The target was a phage tail assembly protein from Alcaligenaceae, or possibly one domain of it. Its site combined a helical surface rich in small hydrophobic side chains with neighboring loops, one of them strongly acidic.

Target sequence: MSDLDEDLFVSPEVIRRPVKLGDGKEREFHFRRYSGAVYSAHLAAAASRNPDVRETAIPHLVAASLCDEDGEPVLSVASACRLKPVVLAAFYTVVRELNEPRSEAAEKKA

The starting binder, an antibody Fv: VH: QVQLVQSGAEVKKPGSSVKVSCKASGGTFTKLAIHWVRQAPGQGLEWIGRIKPKSGTANYNQKFKGRATITADKSTSTAYMELSSLRSEDTAVYYCARVDKSLEGAFAYWGQGTLVTVSS VL: QIQLTQSPSSLSASVGDRVTITCSASSSVQFLYWYQQKPGKAPKAWIYYVSYRVSGVPSRFSGSGSGTDYTLTISSLQPEDFATYYCQQGDINPSTFGGGTKVEIK

The two are predicted to dock like this:
């Protein structure tokens, strides 16, 4: 596997983004991209027949992405499961933007 | 390749302080935190704290807050951990460690360890 | 902070035995690691993110689990596997370790 382009692997870059938390306030947070391993764990949770497991699917991604300015963890999966729905959704919106390729439809909205 | 080289063993009296060094090479010193972990003889691993070399900000396990001071010198690529008011139960091997992000943040790089002996 | 409880604290086993070590977390985690440590040496990263072997770790080692309950299994114990094994959580600082499981020759 040493012949694969390094652009195929997840970047350790820490990205700073403003996030609107649903209370009208905008606050700065740090994010990193999640790995294929984290994505695989997310898919497994989302596909579970157990609703208690399914509810952790998005929290897996958010907890793995939200970090401090040096990329160190600030939120466990357990804590991500206890976020207010509007806060979880706001973090998840940023996480999706960082990890999903831009689409033709998204470019037209810009 | 990342390498962490620590200062040599120390013998200390109760009530004194010790300062252990950790020189990093083979990577960018300021990009990742340097963590400190200790291990008392025959016992498990205990996280002491970490420093972010770029900002100089340190975070501590509450157990050691007030006694541990972690610092970094960017010019020498060296981190330091100082533990004050030493007691016999502080006798341990002290390690510095760094994460590898390709291993999802596991501690992949460890110093060789520094034995600190506090004789009562 | 998240406490990790390993079980057993020690065990005696023969070459060829199947060995299972458990790690129980006080709250749900996902960044769960295993380390191998031999006497006089620093710990070595062994398993990362629950189930992925660090390069060079033999395939007889496997990690599994989710939520609060995790295991390290050695399918057929070899002489070089006699060591102490630690779990660690990386979900949030302070990072914490299990108390260790010493695997000894019977």
């Amino acid at each position: 596997m040493s012949d694969l382009d390094e652009d195929l692997f997840v970047s350790p870059e820490v990205i700073r983004r403003p996030v609107k938390l649903g209370d009208g306030k905008e606050r700065e947070f740090h994010f990193r991209r999640y790995s294929g391993a984290v994505y695989s764990a997310h898919l497994a949770a989302a596909a579970s027949r157990n609703p208690d497991v399914r509810e952790t699917a998005i929290p897996h991604l958010v907890a793995a992405s939200l970090c401090d300015e040096d990329g160190e963890p600030v939120l466990s999966v357990a804590s991500a499961c206890r976020l207010k729905p509007v806060v979880l959704a706001a973090f998840y919106t940023v996480v999706r933007e960082l990890n999903e390729p831009r689409s033709e439809a998204a470019e037209k909205k810009a | 390749q990342v390498q962490l080289v620590q200062s040599g063993a120390e013998v200390k009296k109760p009530g004194s302080s010790v300062k252990v060094s950790c020189k990093a090479s083979g990577g960018t010193f300021t990009k990742l935190a340097i963590h400190w972990v200790r291990q008392a003889p025959g016992q498990g691993l205990e996280w002491i704290g970490r420093i972010k070399p770029k900002s100089g900000t340190a975070n501590y396990n509450q157990k050691f807050k007030g006694r541990a001071t972690i610092t970094a010198d960017k010019s020498t690529s060296t981190a330091y951990m100082e533990l004050s008011s030493l007691r016999s139960e502080d006798t341990a091997v002290y390690y510095c460690a760094r994460v590898d992000k390709s291993l999802e943040g596991a501690f992949a790089y460890w110093g060789q360890g520094t034995l600190v002996t506090v004789s009562s | 902070q998240i406490q990790l409880t390993q079980s057993p604290s020690s065990l005696s086993a023969s070459v060829g035995d199947r060995v299972t070590i458990t790690c129980s977390a006080s709250s749900s985690v996902q960044f769960l690691y295993w380390y191998q440590q031999k006497p006089g040496k620093a710990p070595k990263a062994w398993i990362y993110y629950v189930s992925y072997r660090v390069s060079g770790v033999p395939s007889r080692f496997s990690g599994s689990g989710s939520g609060t309950d995790y295991t390290l299994t050695i399918s057929s114990l070899q002489p070089e596997d006699f060591a102490t094994y630690y779990c660690q959580q990386g979900d949030i600082n302070p990072s914490t370790f299990g108390g260790g499981t010493k695997v000894e020759i019977k």

Numbering is sequential along each chain and follows no antibody scheme. Nothing was measured: the structures were predicted, and every statement about binding was inferred from them.

In the starting model, the light chain covered the helical surface around target A37, V38, A41, H60, A64 and V77. The heavy chain faced the acidic loop, where heavy R50 and K52 formed salt bridges among target D68, D70 and E72. Heavy K101 lay against target P12, and heavy E104 hydrogen-bonded to target S35.

The first candidate carried light Y49L in CDR-L2, where the tyrosine had rested on target A37, V38 and A41. The modelled interaction became much weaker, and the starting sequence remained the working design. The variant could not be placed reliably on the target. Leucine is hydrophobic too, but it probably could not cover these small helical residues as a flat tyrosine ring did.

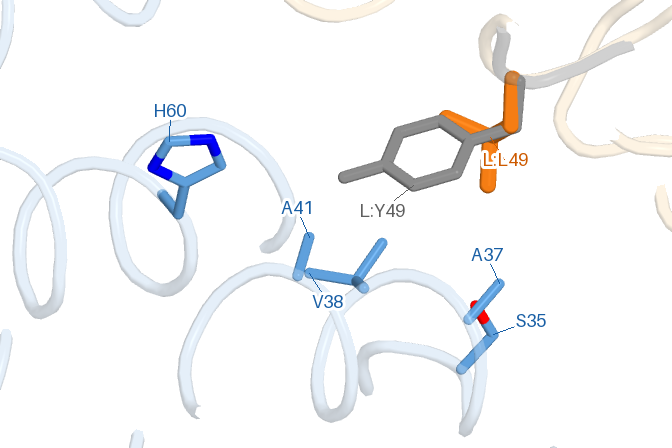
Light Y49L laid onto the earlier pose near target A37, V38 and A41, with the old side chain gray, the new one orange and target residues blue. Here and below, any dashes link polar atoms that lie close in one sampled model; the discussion ignores those that don't recur across predictions.

Light Q30S shortened a CDR-L1 glutamine that had hydrogen-bonded to the backbone of target H60 while lying against H60 and V77. This candidate underperformed badly in silico and was dropped. No dependable complex emerged. Serine is still polar, so the likely loss was the reach and contact surface of the longer side chain.

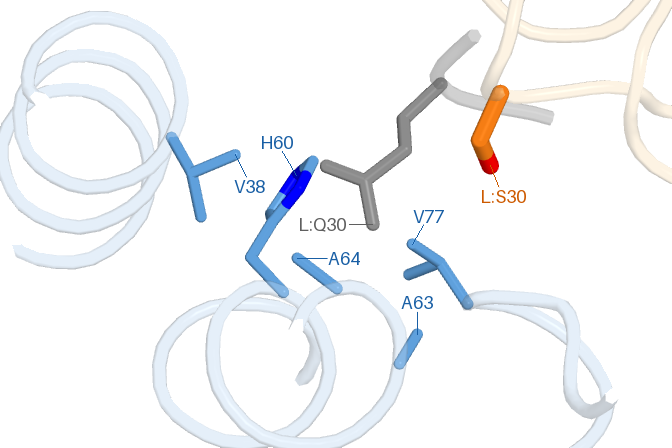
Light Q30S beside target H60, A64 and V77.

The next candidate combined light S28G, F31S, Y49V and Y52L. Light S28 had touched target A78, light F31 had met V38 and A64, light Y49 had covered A37, V38 and A41, and light Y52 had leaned on A37. The predicted interaction was far weaker, and none of the substitutions was kept. The binding mode was uncertain. Stripping aromatic rings from the helical surface was a plausible cause, though no single substitution could be blamed.

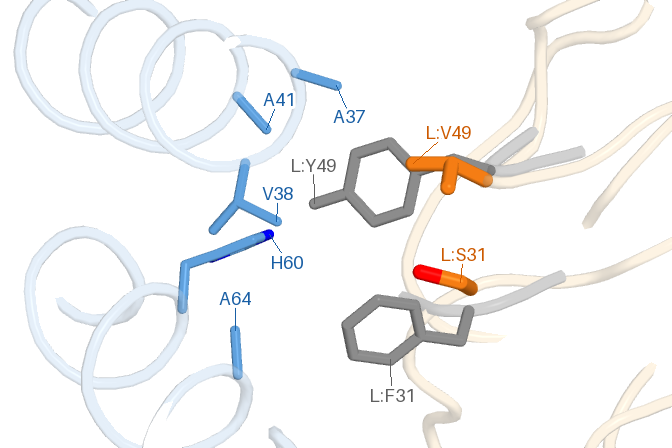
Light Y49V and F31S superimposed on the earlier pose, with target A37, V38, A41 and A64.

Light S95R replaced a CDR-L3 serine that had no consistent contact with the target. It outperformed the starting sequence in silico and became the working design. The arginine made no persistent contact in this model either, so the contacts did not explain the gain. A positive charge near the acidic loop may have helped from a distance.

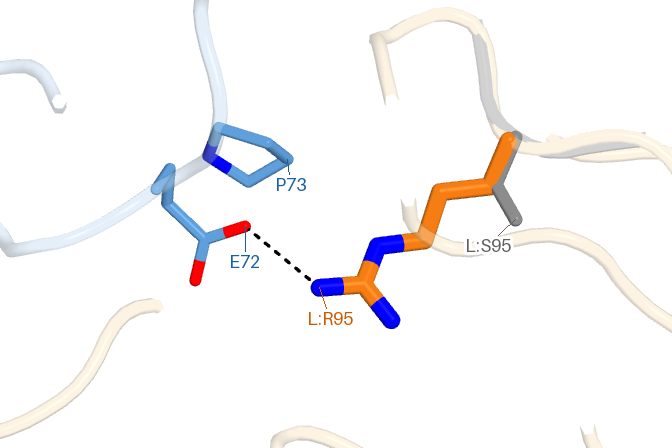
Light S95R with target E72 and P73.

Also in CDR-L3, light I92S changed an isoleucine that had sat against target V74. The modelled interaction weakened, so isoleucine stayed. Serine found no lasting partner, while heavy R50 lost its packing against target E72 and heavy K52 gained a salt bridge to D70. Giving up a hydrophobic contact probably cost more than that bridge returned.

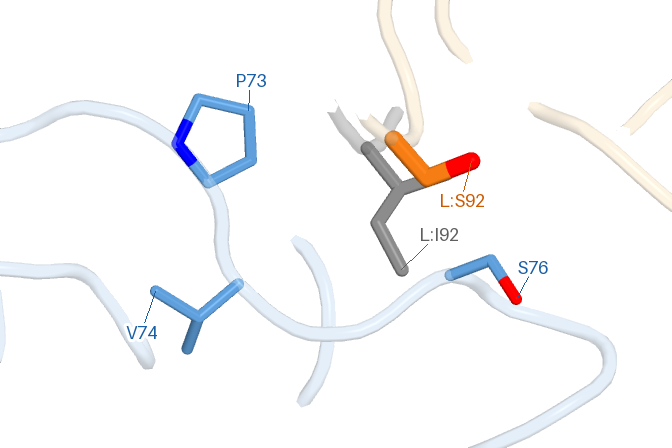
Light I92S next to target P73, V74 and S76.

Light Q30N kept the amide but removed a methylene from the glutamine that contacted target H60 and V77. It fell far below the working design in silico and was set aside. The prediction did not settle on a trustworthy arrangement. Together with the serine result, this suggested that side-chain length mattered here and an amide alone was insufficient.

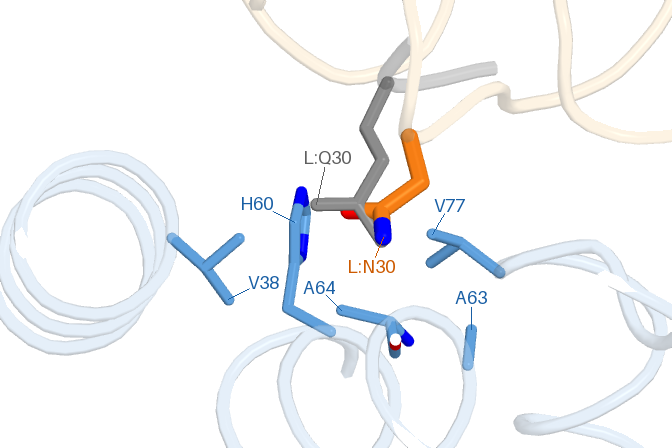
Light Q30N facing target H60, A64 and V77.

Light S28V altered the CDR-L1 serine that had touched target A78. The modelled interaction grew stronger, and the valine was carried forward alongside light R95. It lay against target V77, and pairing two nonpolar side chains plausibly extended the hydrophobic part of the interface.

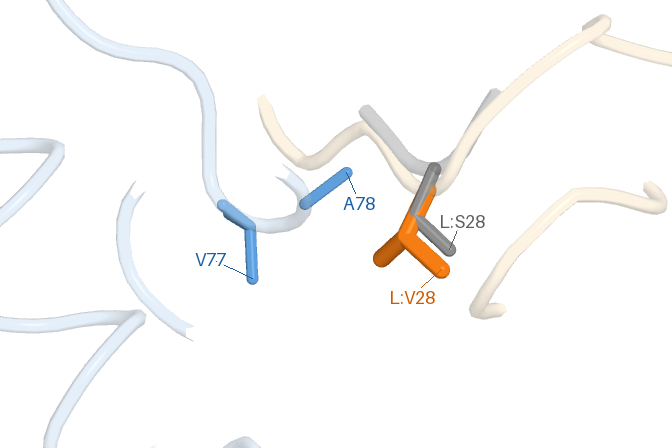
Light S28V alongside target V77 and A78.

Light Y49F removed only the hydroxyl from the ring covering target A37, V38 and A41. The candidate underperformed in silico by a wide margin, and tyrosine was retained. Phenylalanine touched the same residues, so local packing did not account for the drop. Elsewhere, light D91 lost contact with target S76, and light R95 lost a salt bridge to E72 that it had by then formed in the working design. The hydroxyl may have helped set the position of the light chain.

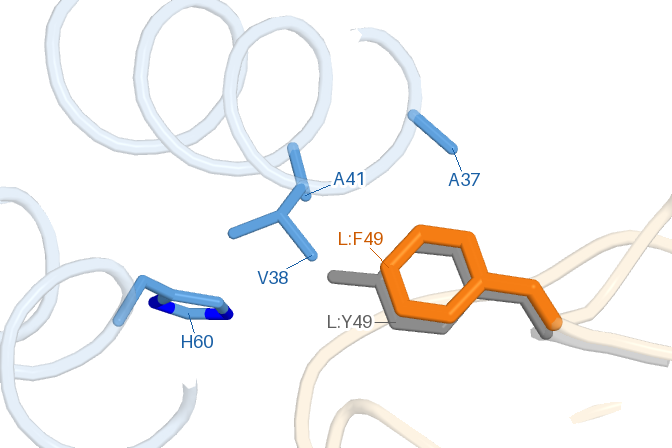
Light Y49F among target A37, V38, A41 and H60.

Heavy K52Y then came together with light V29W, Q30T and Y49D. Heavy K52 had lain against target D70 and light V29 had grazed V77, while light Q30 engaged H60 and V77 and light Y49 covered A37, V38 and A41. The computed interaction weakened sharply, leaving the working design unchanged. There was no reliable complex to inspect. Earlier results made light positions 30 and 49 the natural suspects, but their effects were not isolated.

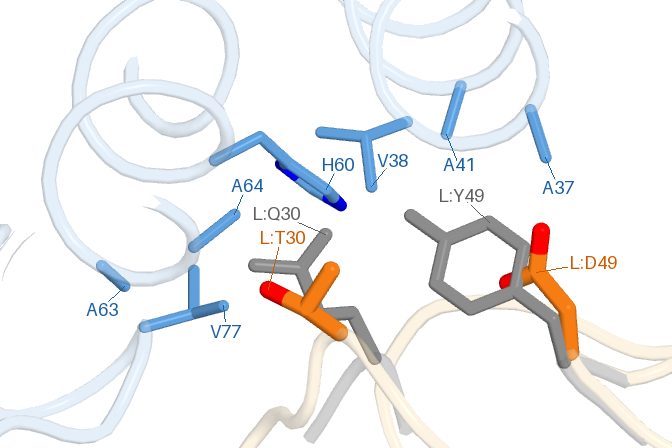
Light Q30T and Y49D overlaid on the earlier pose, near target A37, V38, A41, H60 and V77.

Another candidate joined heavy L32S, K52I and G105M, one in each heavy CDR, with light N93L. Heavy L32 and G105 had made no regular contact, heavy K52 had touched target D70, and light N93 had only brushed E72. The modelled interaction became much stronger, and all four substitutions entered the working design.

Heavy I52 now rested against target E69 and D70, and heavy M105 against G71 and E72. Heavy S32 skimmed D70, and light L93 stayed marginal at E72. New hydrogen bonds linked the heavy A33 backbone to target D70, heavy T57 to E69 and light Q30 to H60, although packing was lost between heavy R50 and E72 and between light F31 and V38. The set seemed to fit the acidic loop more closely even with a lysine removed, but the credit could not be divided among its members.

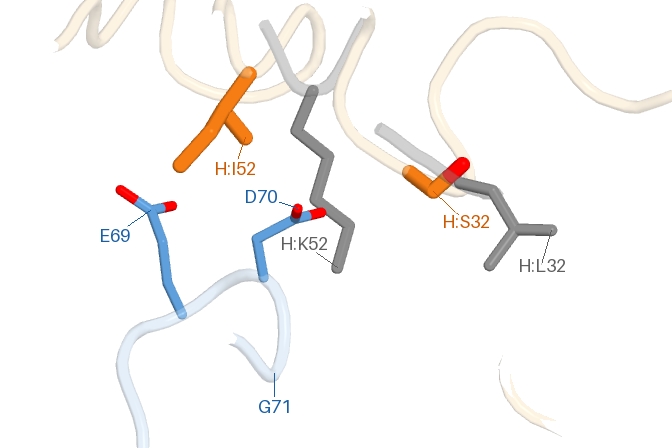
Heavy K52I and L32S around target E69, D70 and G71.

Heavy M105G was next combined with light Q30N, G90Q and I92V. The methionine had covered target G71 and E72, and the glutamine had engaged H60, A64 and V77. Light G90 had been in faint contact with P73, and light I92 with P73 and V74. In silico the candidate underperformed heavily and was discarded. Its placement was unresolved. Light Q30N had been damaging alone and might have sufficed, so this said little about the methionine itself.

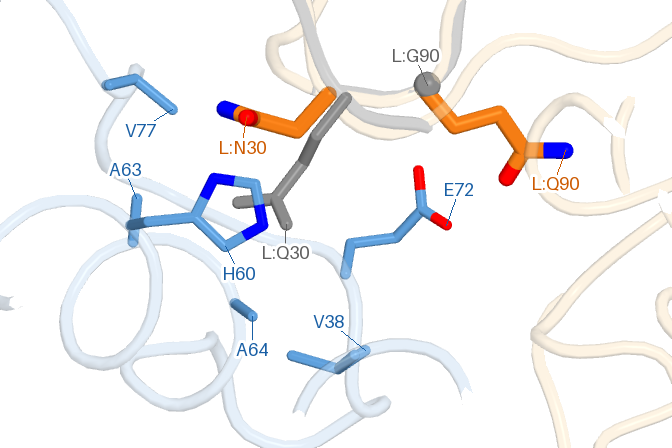
Light Q30N and G90Q laid onto the earlier pose, with target H60, A64, E72 and V77.

Heavy I52H and K101I were tried with light Y49V and D91L. Heavy I52 had met target E69 and D70, heavy K101 had met P12, and light D91 had lightly touched P73, L75, S76 and V77. Light Y49, besides its helical packing, now hydrogen-bonded to target H60. A far weaker predicted interaction followed, and the working design stood. No credible pose was obtained. Losing the tyrosine was a likely contributor, though the other substitutions could not be judged separately.

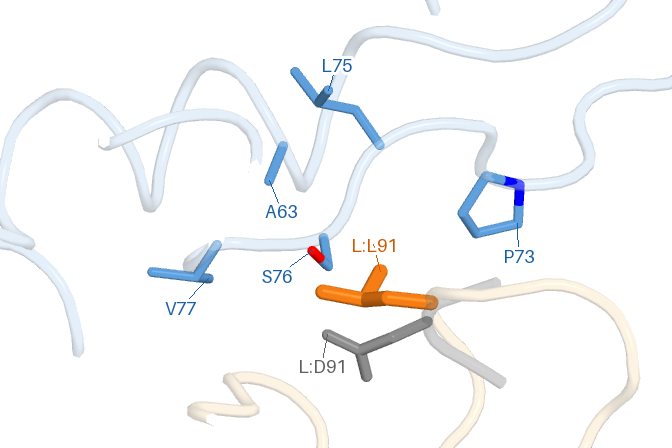
Light D91L near target P73, L75, S76 and V77.

Heavy A33S and M105F accompanied light Q30N and V50A in the following candidate. Heavy A33 had bonded through its backbone to target D70, heavy M105 had lain over G71 and E72, and light Q30 had contacted H60, A64 and V77. Light V50 had no stable partner. The modelled interaction was again much weaker, and nothing was carried forward.

Heavy S33 added hydrogen bonds to target D70 and E72, heavy F105 extended its contacts to R32, and heavy H35 and V99 engaged E72. Heavy R50 traded its salt bridge with D70 for one with E72, and heavy K101 left P12. Light N30 kept the hydrogen bonds to target H60 and the contact with V77, but no longer nestled against H60 or A64. That lost packing may have been part of what the shorter amide cost, and the extra contacts at the loop did not rescue the set.

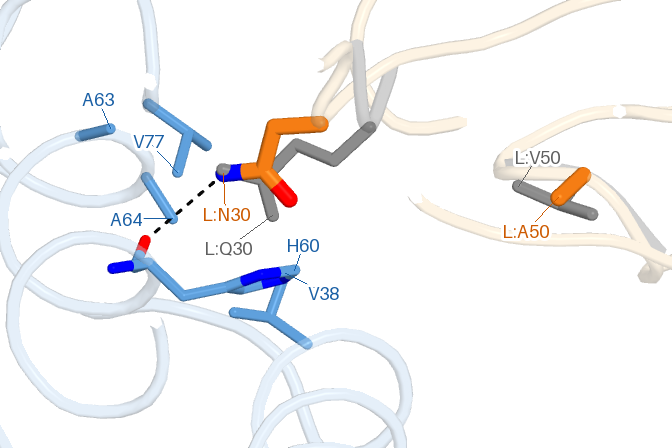
Light Q30N and V50A with target V38, H60, A64 and V77.

A related candidate carried heavy A33S, S55Y and A106V with light Q30N. Heavy A33 and light Q30 began with the contacts just described, heavy S55 had hydrogen-bonded to target E69, and heavy A106 had no consistent contact. It greatly underperformed the working design in silico and was not adopted.

Heavy Y55 lay against target E69, but the hydrogen bonds to E69 from this position and from heavy T57 disappeared. Heavy S33 added a hydrogen bond to D70, and heavy V106 stayed out of steady contact. Heavy K101 gained a backbone hydrogen bond with target R32 and a salt bridge to D70, while heavy R50 lost its own bridge to D70. Light N30 showed the same packing deficit as before, which may have compounded the disturbance around E69.

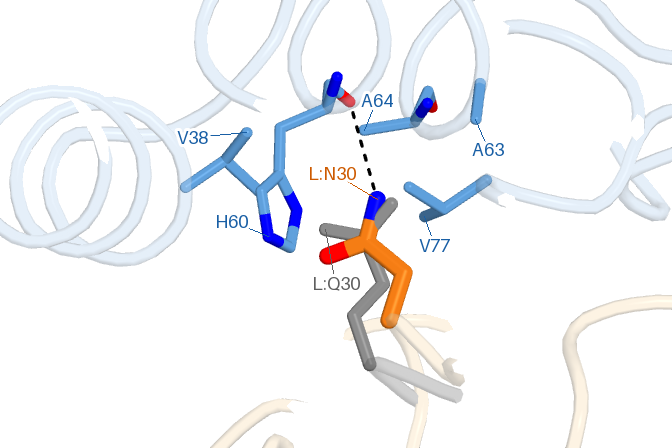
Light Q30N amid target H60, A63, A64 and V77.

Heavy V99K put a lysine in CDR-H3 where valine had just reached target E72. The computed interaction got weaker, and valine was kept. The lysine lay along E72 and formed a salt bridge with it, while light Q30 lost contact with target A64. The cost of removing water from the charged groups, or a small shift of the light chain, may have outweighed the new ion pair.

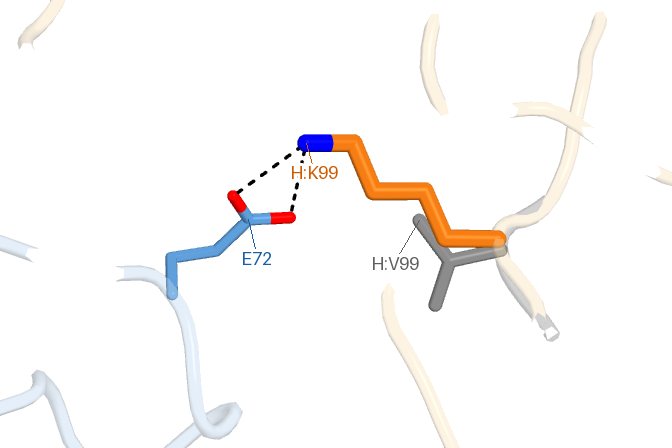
Heavy V99K beside target E72.

The best design in the series carried heavy L32S, K52I and G105M with light S28V, N93L and S95R. It far outperformed the start in silico, and its interface was predicted with confidence.

Its sequence: VH: QVQLVQSGAEVKKPGSSVKVSCKASGGTFTKSAIHWVRQAPGQGLEWIGRIIPKSGTANYNQKFKGRATITADKSTSTAYMELSSLRSEDTAVYYCARVDKSLEMAFAYWGQGTLVTVSS VL: QIQLTQSPSSLSASVGDRVTITCSASSVVQFLYWYQQKPGKAPKAWIYYVSYRVSGVPSRFSGSGSGTDYTLTISSLQPEDFATYYCQQGDILPRTFGGGTKVEIK

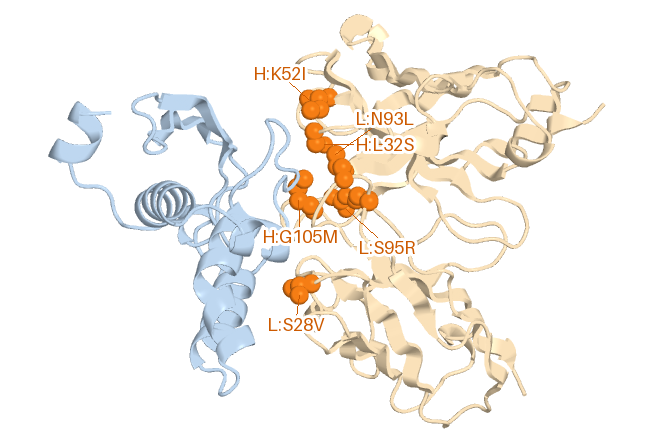
The whole final complex, with the target pale blue, the binder pale orange and side chains that differ from the start as orange spheres.

On the helical surface, the predictions favored tyrosine at light 49, covering target A37, V38 and A41 and hydrogen-bonding to H60, and glutamine at light 30, long enough to both bond to H60 and lie against it. They also preferred valine at light 28 and isoleucine at light 92 to serine. Light F31 and Y52 supplied further aromatic contact, though neither was tested alone.

At the acidic loop, the predictions favored arginine at light 95 and, as part of a set, nonpolar side chains at heavy 52 and 105. These sat among salt bridges from heavy R50 and hydrogen bonds from heavy S55, T57 and the A33 backbone, with heavy K101 and E104 reaching target P12 and S35. The models argued against shortening light Q30, replacing light Y49 even with phenylalanine, and assuming that another salt bridge to the acidic loop, as from lysine at heavy 99, would strengthen the predicted interaction.